The target is an HTH merR-type domain-containing protein from Lysinibacillus, possibly just one domain of it, and the binder is a nanobody (VHH).

Target sequence: MKMNVKEVVKFTGRCKTVVYDHIGKIRLMDETFAYDENGDTYFSTVELAAYKKMLETIDITRSILKGIVALFKTLGKYEYLNDK

Starting nanobody: QVQLQESGGGLVQAGGSLRLSCAASGSDSRIRRGGWYRQAPGKQRELVAVIRSRLTLYADSVKGRFTISRDNAKNTVYLQMDSLRPEDTAVYYCNARMDDDPSRSYWGQGTQVTVSS

Computed backbone of the complex, before any changes:
């Protein structure tokens, strides 16, 4: 299952501008984030779960960077935080 | 081979400013993603700032005080550091990925920034 950005907006309650800003910042660290096989922006099930954890972390800490750290921890992709 | 040349480090009093520069040479390729990391003694290296196109990301501890920018004509990435604090003392490392091979990253040798109280 995968979700496009309109579906992500509905499920997370965050506006489209915020979701795209987050995607762009995540892609600074992992350029492959949230793409389907055609190169369109879609969240996989595991990416959506990680993004929800990111949003929860941002709400608690008021820090996008800590949210992105939580996203990569949930994805098991710690190496993307310290460009290898 | 691509080489990253850092400059602008040194000793500065708390509250002062420094501007770090990182110029890519040894290739006709342009910087795709530029970044600055830092490492203080006894600590892990941490992200300070990264930039690609118009998108930026900053460490919480530097947001509002540091500004990353780029000059494509000079193939250079900058870190403007204002309102410096003693805890900013670290070796600062430039990091870049180039347009011709975005899977390969390059690192500078590091430049010392020391902020005295």
């Amino acid at each position: 299952m995968k979700m496009n950005v309109k579906e992500v907006v509905k499920f997370t309650g965050r506006c489209k501008t915020v979701v795209y800003d987050h995607i762009g910042k995540i892609r600074l660290m992992d350029e492959t984030f949230a793409y389907d096989e055609n190169g369109d922006t879609y969240f996989s099930t595991v990416e959506l779960a990680a993004y929800k954890k990111m949003l929860e972390t941002i709400d608690i800490t008021r820090s996008i960077l800590k949210g992105i750290v939580a996203l990569f921890k949930t994805l098991g992709k710690y190496e993307y935080l310290n460009d290898k | 081979q691509v080489q990253l040349q850092e400059s602008g480090g040194g000793l500065v009093q708390a509250g002062g400013s420094l501007r770090l520069s990182c110029a890519a040479s040894g290739s006709d390729s342009r910087i795709r993603r530029g970044g600055w990391y830092r490492q203080a003694p006894g600590k892990q290296r941490e992200l300070v700032a990264v930039i690609r196109s118009r998108l930026t990301l900053y460490a919480d501890s530097v947001k509002g005080r540091f500004t990353i920018s780029r000059d494509n004509a000079k193939n250079t990435v900058y870190l403007q550091m204002d309102s410096l604090r003693p805890e900013d003392t670290a070796v600062y490392y430039c990091n870049a990925r180039m347009d011709d091979d975005p899977s390969r990253s390059y690192w500078g040798q590091g430049t010392q920034v020391t902020v005295s109280s």

Residues are numbered sequentially along each chain, without an antibody numbering scheme. The site on the target combines a largely nonpolar helical surface, including Gly24, Leu28, Met29, Leu65 and Ile68, with the acidic loop residues Glu31 and Asp83.

In the starting nanobody, Val50, Leu55 and Leu57 of CDR2 lie against the nonpolar surface. Binder Arg32 and Arg52 form salt bridges with target Glu31, while binder Arg33 and Arg97 pair with target Asp83. All structures and binding effects described here are computed predictions, and none has been measured. Each trial alters the running best, which at first is the starting nanobody.

Problem: What does the binder swap Leu57Met, in CDR2, do?

Solution: Predicted binding is weaker, and leucine stays. Leu57 rests against target Leu65 and Ile68, whereas the methionine variant cannot be placed reliably on the target. Methionine is also nonpolar, but its flexible, unbranched chain may fit this surface less snugly.

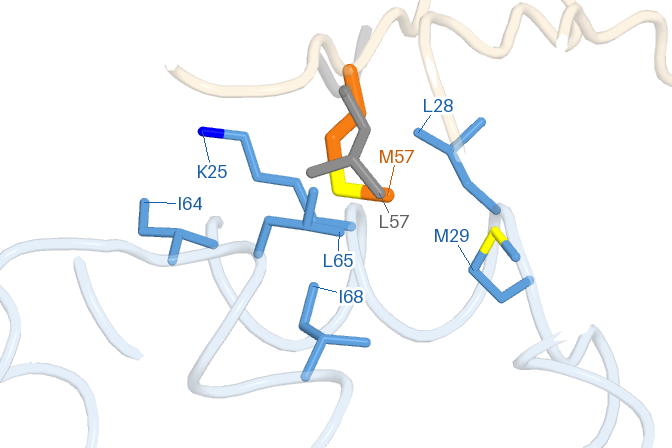
Leu57Met is shown near target Leu28, Leu65 and Ile68, with the old side chain gray, the new one orange and target residues blue. Dashes in these pictures mark polar contacts in a single prediction; the text follows the consensus of the predictions, so the two can differ.

Problem: How does the nanobody fare with Arg32Ser in CDR1 and Ile51Asp in CDR2?

Solution: It underperforms badly in silico, and neither swap is kept. Arg32 forms a salt bridge with target Glu31 and Ile51 grazes target Leu28, but the variant has no dependable binding position. Losing a positive charge and adding a negative one could both hurt near an acidic site, and their effects cannot be separated here.

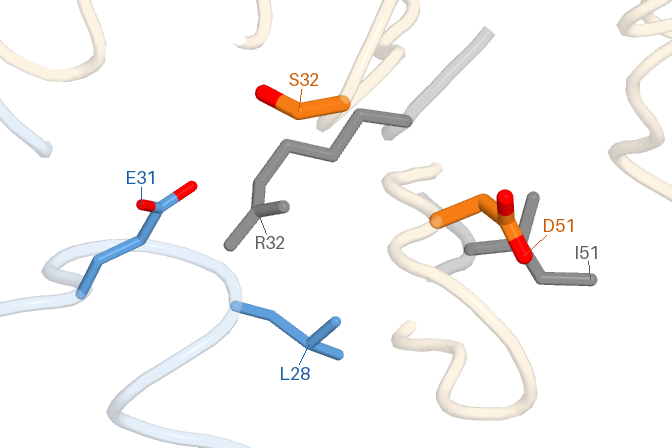
Arg32Ser and Ile51Asp are shown with target Leu28 and Glu31.

Problem: What follows from Arg52Ile in the binder's CDR2?

Solution: The modelled interaction gets much weaker, so arginine remains. Arg52 pairs with target Glu31, and with isoleucine the arrangement of the complex becomes uncertain. A hydrocarbon side chain cannot form that salt bridge, which is the likely cost.

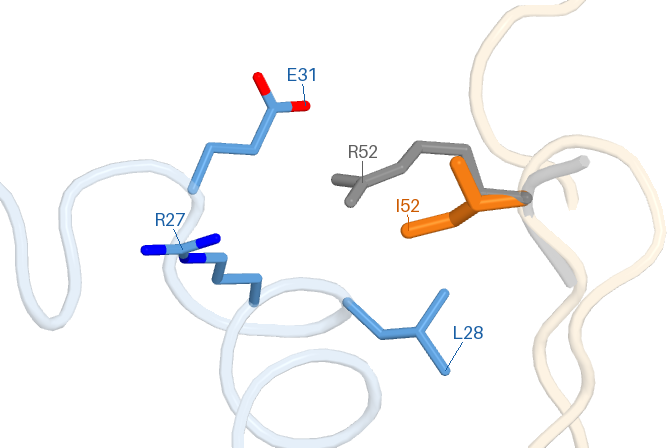
Arg52Ile is overlaid on the earlier design's pose, beside target Arg27, Leu28 and Glu31.

Problem: What about Arg52Glu at the same position?

Solution: This variant is expected to be a far weaker binder and is dropped. No trustworthy complex emerges, but glutamate would put a negative charge where target Glu31 had a positive partner. Together with the isoleucine result, this suggests that the salt bridge matters and that polarity alone cannot replace it.

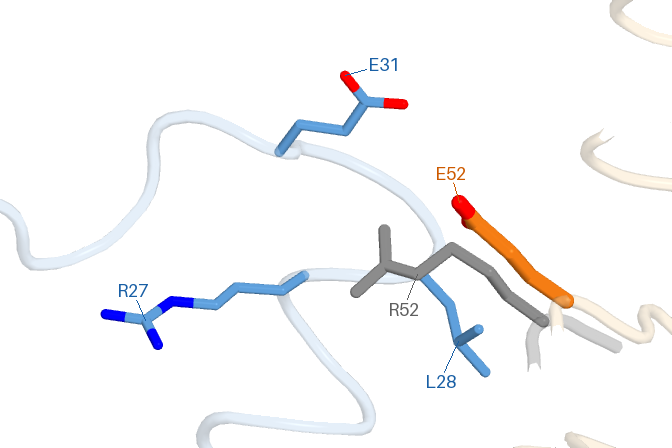
Arg52Glu is shown with target Arg27, Leu28 and Glu31.

Problem: How does Ile51Leu, in CDR2, compare with the running best?

Solution: It underperforms in silico, and isoleucine is retained. Ile51 only brushes target Leu28, and the leucine variant has no well-defined placement, so contacts explain little. Isoleucine's branch close to the backbone may help support the shape of CDR2.

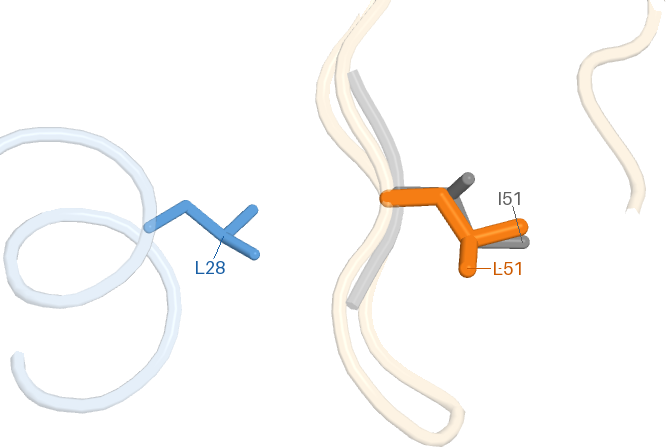
Ile51Leu appears beside target Leu28.

Problem: What happens when Leu57Phe puts an aromatic ring into CDR2?

Solution: Predicted binding is much weaker, and the swap is discarded. Leucine's fit against target Leu65 and Ile68 gives way to an uncertain complex. The broad, rigid ring may be too bulky for the space beside this helix.

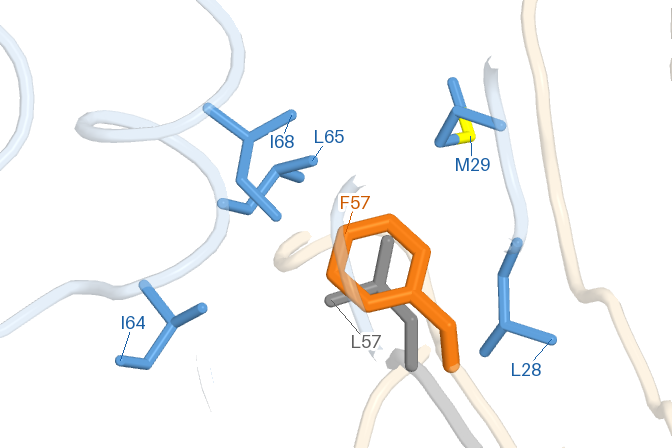
Leu57Phe is shown among target Leu28, Met29, Ile64, Leu65 and Ile68.

Problem: What is the effect of Tyr58Trp, one position further along CDR2?

Solution: The modelled interaction gets far weaker, so tyrosine stays. Tyr58 makes only glancing contact with target Leu65, and the variant cannot be positioned with confidence. So slight a contact does not explain the loss, though the larger ring might disturb neighbouring binder residues.

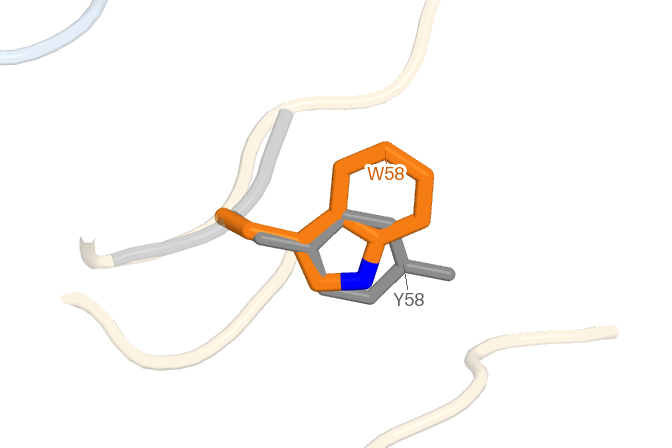
Tyr58Trp is overlaid on the earlier design's pose, with no target residue close enough to draw.

Problem: What does Arg104Thr do in the binder's CDR3?

Solution: Predicted binding is stronger, and this variant becomes the running best. Neither arginine nor threonine holds a steady contact with the target here. Elsewhere, binder Arg32 now lies closely against its salt-bridge partner, target Glu31. The benefit seems indirect, perhaps arising from how CDR3 settles with a shorter, uncharged side chain.

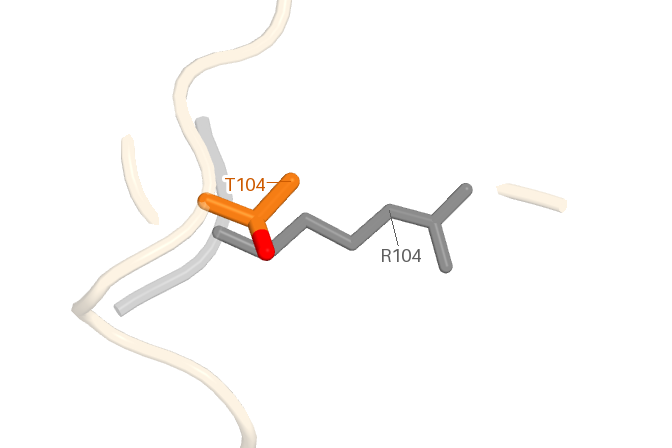
Arg104Thr is shown with no target residue near enough to draw.

Problem: With Thr104 in place, how does the CDR3 swap Asp101Asn fare?

Solution: The variant is expected to be a weaker binder, and aspartate stays. Neither residue engages the target consistently, but binder Asn95 loses its packing against target Asp83. Replacing a carboxylate with a neutral amide may shift the loop, although the contacts do not show how.

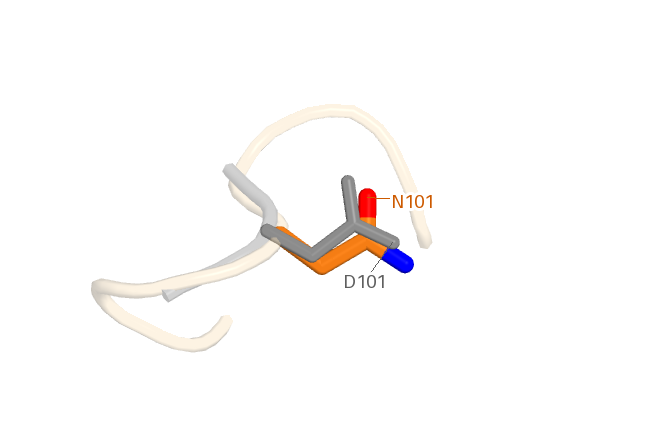
Asp101Asn is shown with no target residue within drawing range.

Problem: What comes of combining Leu55Ile in CDR2 with Arg97Gly in CDR3?

Solution: The pair underperforms by a wide margin in silico and is dropped. Ile55 keeps leucine's contacts with target Gly24 and Leu28 and adds Lys25. Gly97, however, gives up arginine's salt bridge and packing with target Asp83. Binder Arg33 also loses its bridge to Asp83 and its hydrogen bond to the target's Leu28 backbone, and binder Tyr37 leaves target Asn82. This pattern points toward Arg97Gly, though the trial does not isolate it.

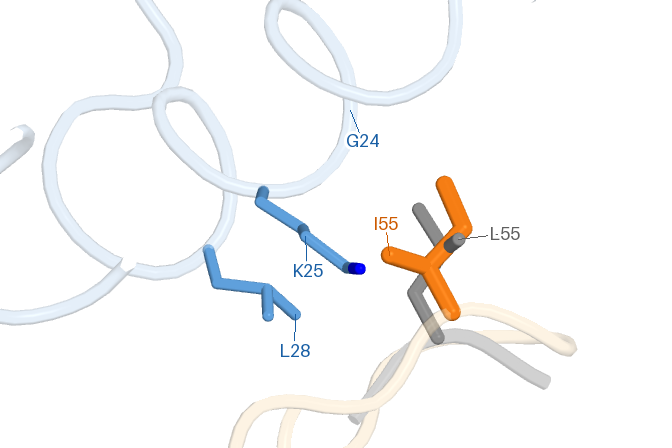
Leu55Ile is shown with target Gly24, Lys25 and Leu28.

Problem: How does Leu57Phe behave in a nanobody that carries Thr104?

Solution: Predicted binding is again much weaker, and leucine remains. In place of Leu57 nestling against target Leu65 and Ile68, there is once more no reliable complex. The CDR3 swap apparently does nothing to accommodate a ring here.

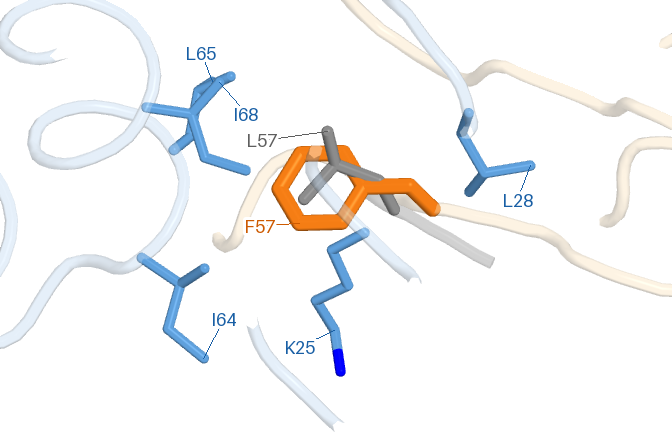
Leu57Phe appears with target Lys25, Leu28, Ile64, Leu65 and Ile68.

Problem: What happens when Leu55Val shortens a CDR2 side chain?

Solution: The modelled interaction gets stronger, and Val55 joins Thr104 in the running best. Valine preserves the packing against target Gly24 and Leu28 and extends it to Lys25, while the backbone of binder Thr56 gains a hydrogen bond to that lysine. Since Gly24 has no side chain, a compact residue branched near its backbone may let the loop settle closely against the helix.

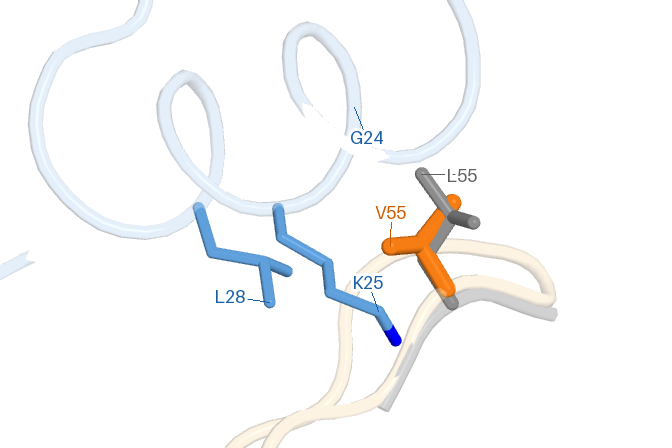
Leu55Val is shown with target Gly24, Lys25 and Leu28.

Problem: How do Val50Leu in CDR2 and Asn95Thr in CDR3 fare together?

Solution: The variant outperforms the running best in silico, and both swaps are carried forward. Leu50 keeps valine's contact with target Leu28 and also reaches Met29. Thr95, like asparagine, packs against target Asp83 and hydrogen-bonds to it.

Elsewhere, binder Tyr37 gains packing against target Asp83 as binder Arg33 loses it, binder Leu47 meets target Leu65, and binder Arg97 hydrogen-bonds to the target's Met29 backbone. The longer leucine plausibly covers the nonpolar surface more fully, but neither swap can take the credit alone.

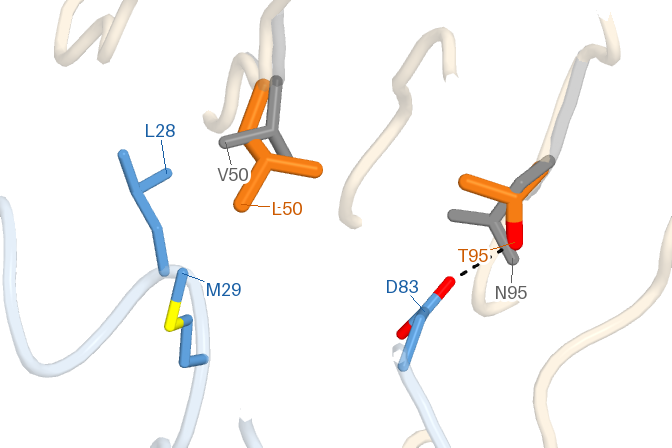
Val50Leu and Asn95Thr are shown with target Leu28, Met29 and Asp83.

Problem: What does Leu50Pro do to this nanobody?

Solution: It is expected to make a far weaker binder, so Leu50 stays. Leucine covers target Leu28 and Met29, while the proline variant finds no convincing placement. Proline has less reach and lacks a backbone amide hydrogen, so it may both forfeit packing and distort the binder's strand.

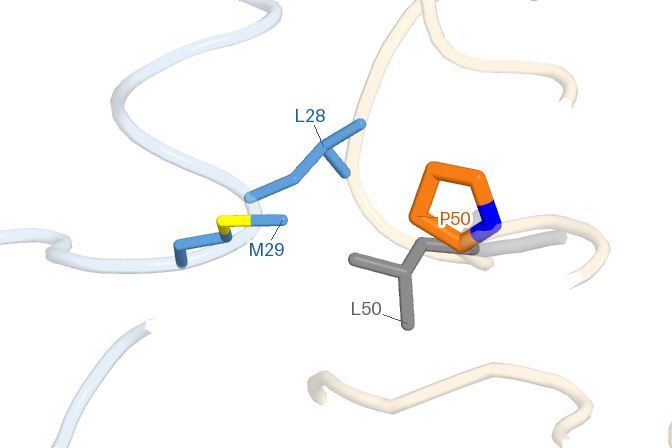
Leu50Pro is overlaid on the earlier design's pose, beside target Leu28 and Met29.

Problem: What is the effect of Leu57Asn in CDR2?

Solution: Predicted binding is far weaker, and the swap is not kept. In the running best, Leu57 leans on target Ile68, but with asparagine the binding position is unclear. Asparagine is roughly similar in shape, so its polar amide is probably a poor partner for that hydrocarbon surface.

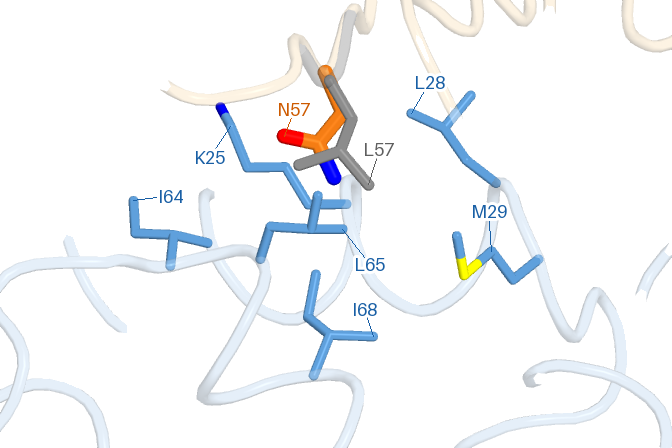
Leu57Asn is shown near target Leu28, Ile64, Leu65 and Ile68.

Problem: What follows from Thr95Tyr and Ser103Ala, both in CDR3?

Solution: The modelled interaction gets much weaker, and both are discarded. Threonine's hydrogen bond and packing with target Asp83 dwindle to a faint touch with tyrosine, and Ala103 loses serine's marginal contact with target Lys84. Target Met29 loses its packing with binder Leu50 and its backbone hydrogen bond from Arg97, although binder Arg33 now bonds to that backbone. Tyrosine may crowd the region around Asp83, but Ser103Ala could contribute too.

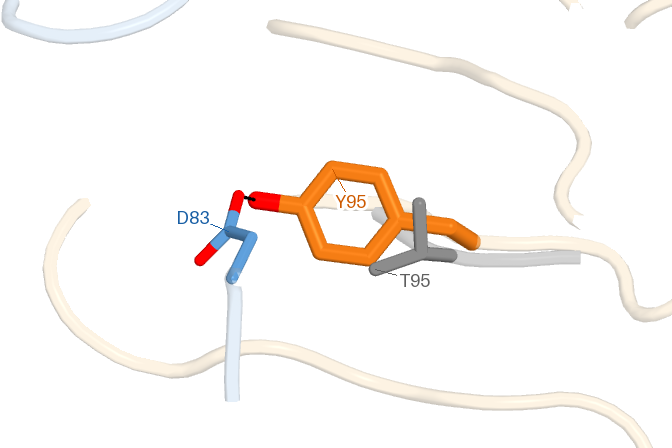
Thr95Tyr appears beside target Asp83.

Problem: How does Val55Ile, in CDR2, compare with the running best?

Solution: Predicted binding is about the same, and valine stays. Both residues lie against target Gly24, Lys25 and Leu28. Both also branch next to the backbone, unlike leucine, so shape may matter more than size here. The result adds to the suspicion that Arg97Gly caused the earlier loss when paired with Leu55Ile.

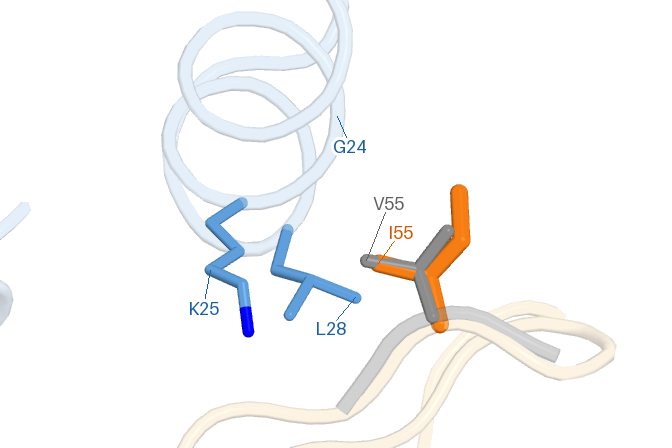
Val55Ile is shown with target Gly24, Lys25 and Leu28.

Problem: What happens with Leu57Glu in CDR2 and Pro102Ser in CDR3?

Solution: The variant underperforms heavily in silico and is set aside. Leu57 sits against target Ile68 and Pro102 skims target Glu31, but after the swaps no dependable complex is predicted. A charge facing a nonpolar surface is a plausible cause, and removing proline may also loosen CDR3.

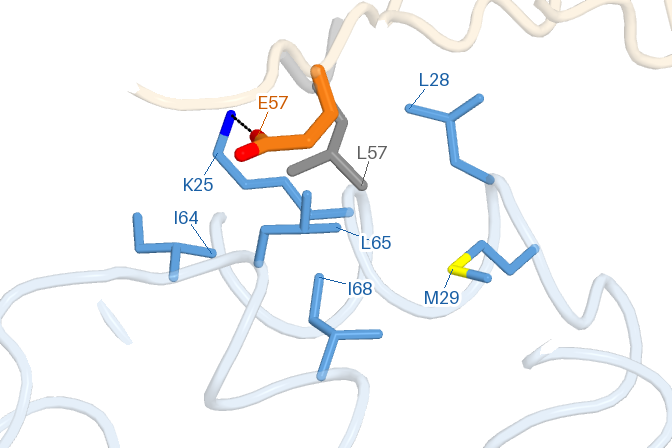
Leu57Glu is shown near target Leu28, Ile64, Leu65 and Ile68.

Problem: What do Leu50Val and Thr56Ser do together in CDR2?

Solution: Predicted binding is much weaker, and neither is adopted. Val50 still meets target Leu28 but falls short of Met29, and binder Arg97 loses its hydrogen bond to the Met29 backbone. Ser56 only grazes target Lys25 and Leu28, without the backbone hydrogen bond that Thr56 makes to Lys25. Threonine's branch may help hold that backbone in place, though each swap's share of the loss is unknown.

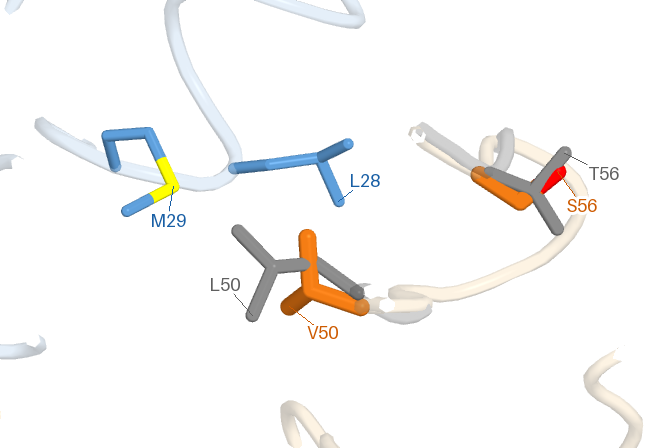
Leu50Val and Thr56Ser are shown with target Leu28 and Met29.

The best design overall carries Val50Leu, Leu55Val, Asn95Thr and Arg104Thr. It is expected to be a much stronger binder than the starting nanobody, and its interface is predicted with confidence.

Final nanobody: QVQLQESGGGLVQAGGSLRLSCAASGSDSRIRRGGWYRQAPGKQRELVALIRSRVTLYADSVKGRFTISRDNAKNTVYLQMDSLRPEDTAVYYCTARMDDDPSTSYWGQGTQVTVSS

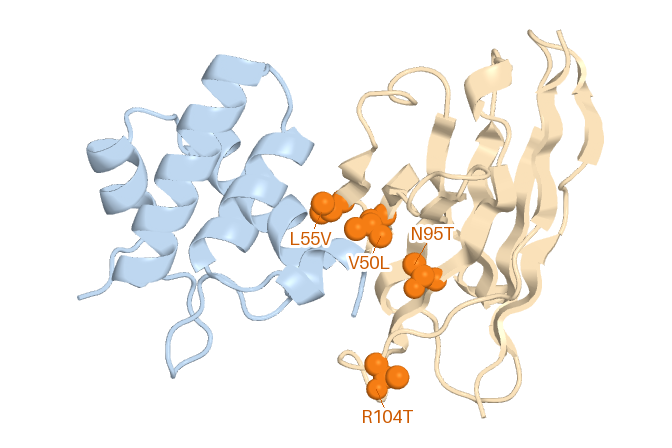
The whole final complex shows the target in pale blue and the binder in pale orange, with side chains that differ from the start as orange spheres.

Against this target, the predictions favor closely fitted aliphatic side chains on the helices. Binder position 55 suits valine or isoleucine against target Gly24, Lys25 and Leu28, with Thr56 alongside bonding through its backbone to Lys25. Binder Leu50, favored in combination with Thr95, spans target Leu28 and Met29. At position 57, beside target Ile68, leucine is preferred to every alternative tried. The framework contributes as well, with Leu47 on target Leu65 and Asp60 hydrogen-bonded to target Ser63.

At the acidic loops, the predictions favor keeping the binder's arginines: Arg32 and Arg52 for target Glu31, and Arg33 and Arg97 for target Asp83 and the backbone of Leu28 and Met29. The binder's small hydrogen-bonding Thr95 and Ser105 and its aromatic Tyr37 and Trp107 complete the surroundings of Asp83. Positions with little or no target contact also count, with the models preferring Ile51, Tyr58, Asp101 and Thr104.

The predictions argue against removing the positive charge at binder position 52, placing proline at 50, or giving 57 an aromatic, polar or more flexible side chain. On the less certain evidence of paired swaps, they also discourage removing Arg32 or Arg97, putting a bulky ring at 95, and trimming positions 50 and 56 together.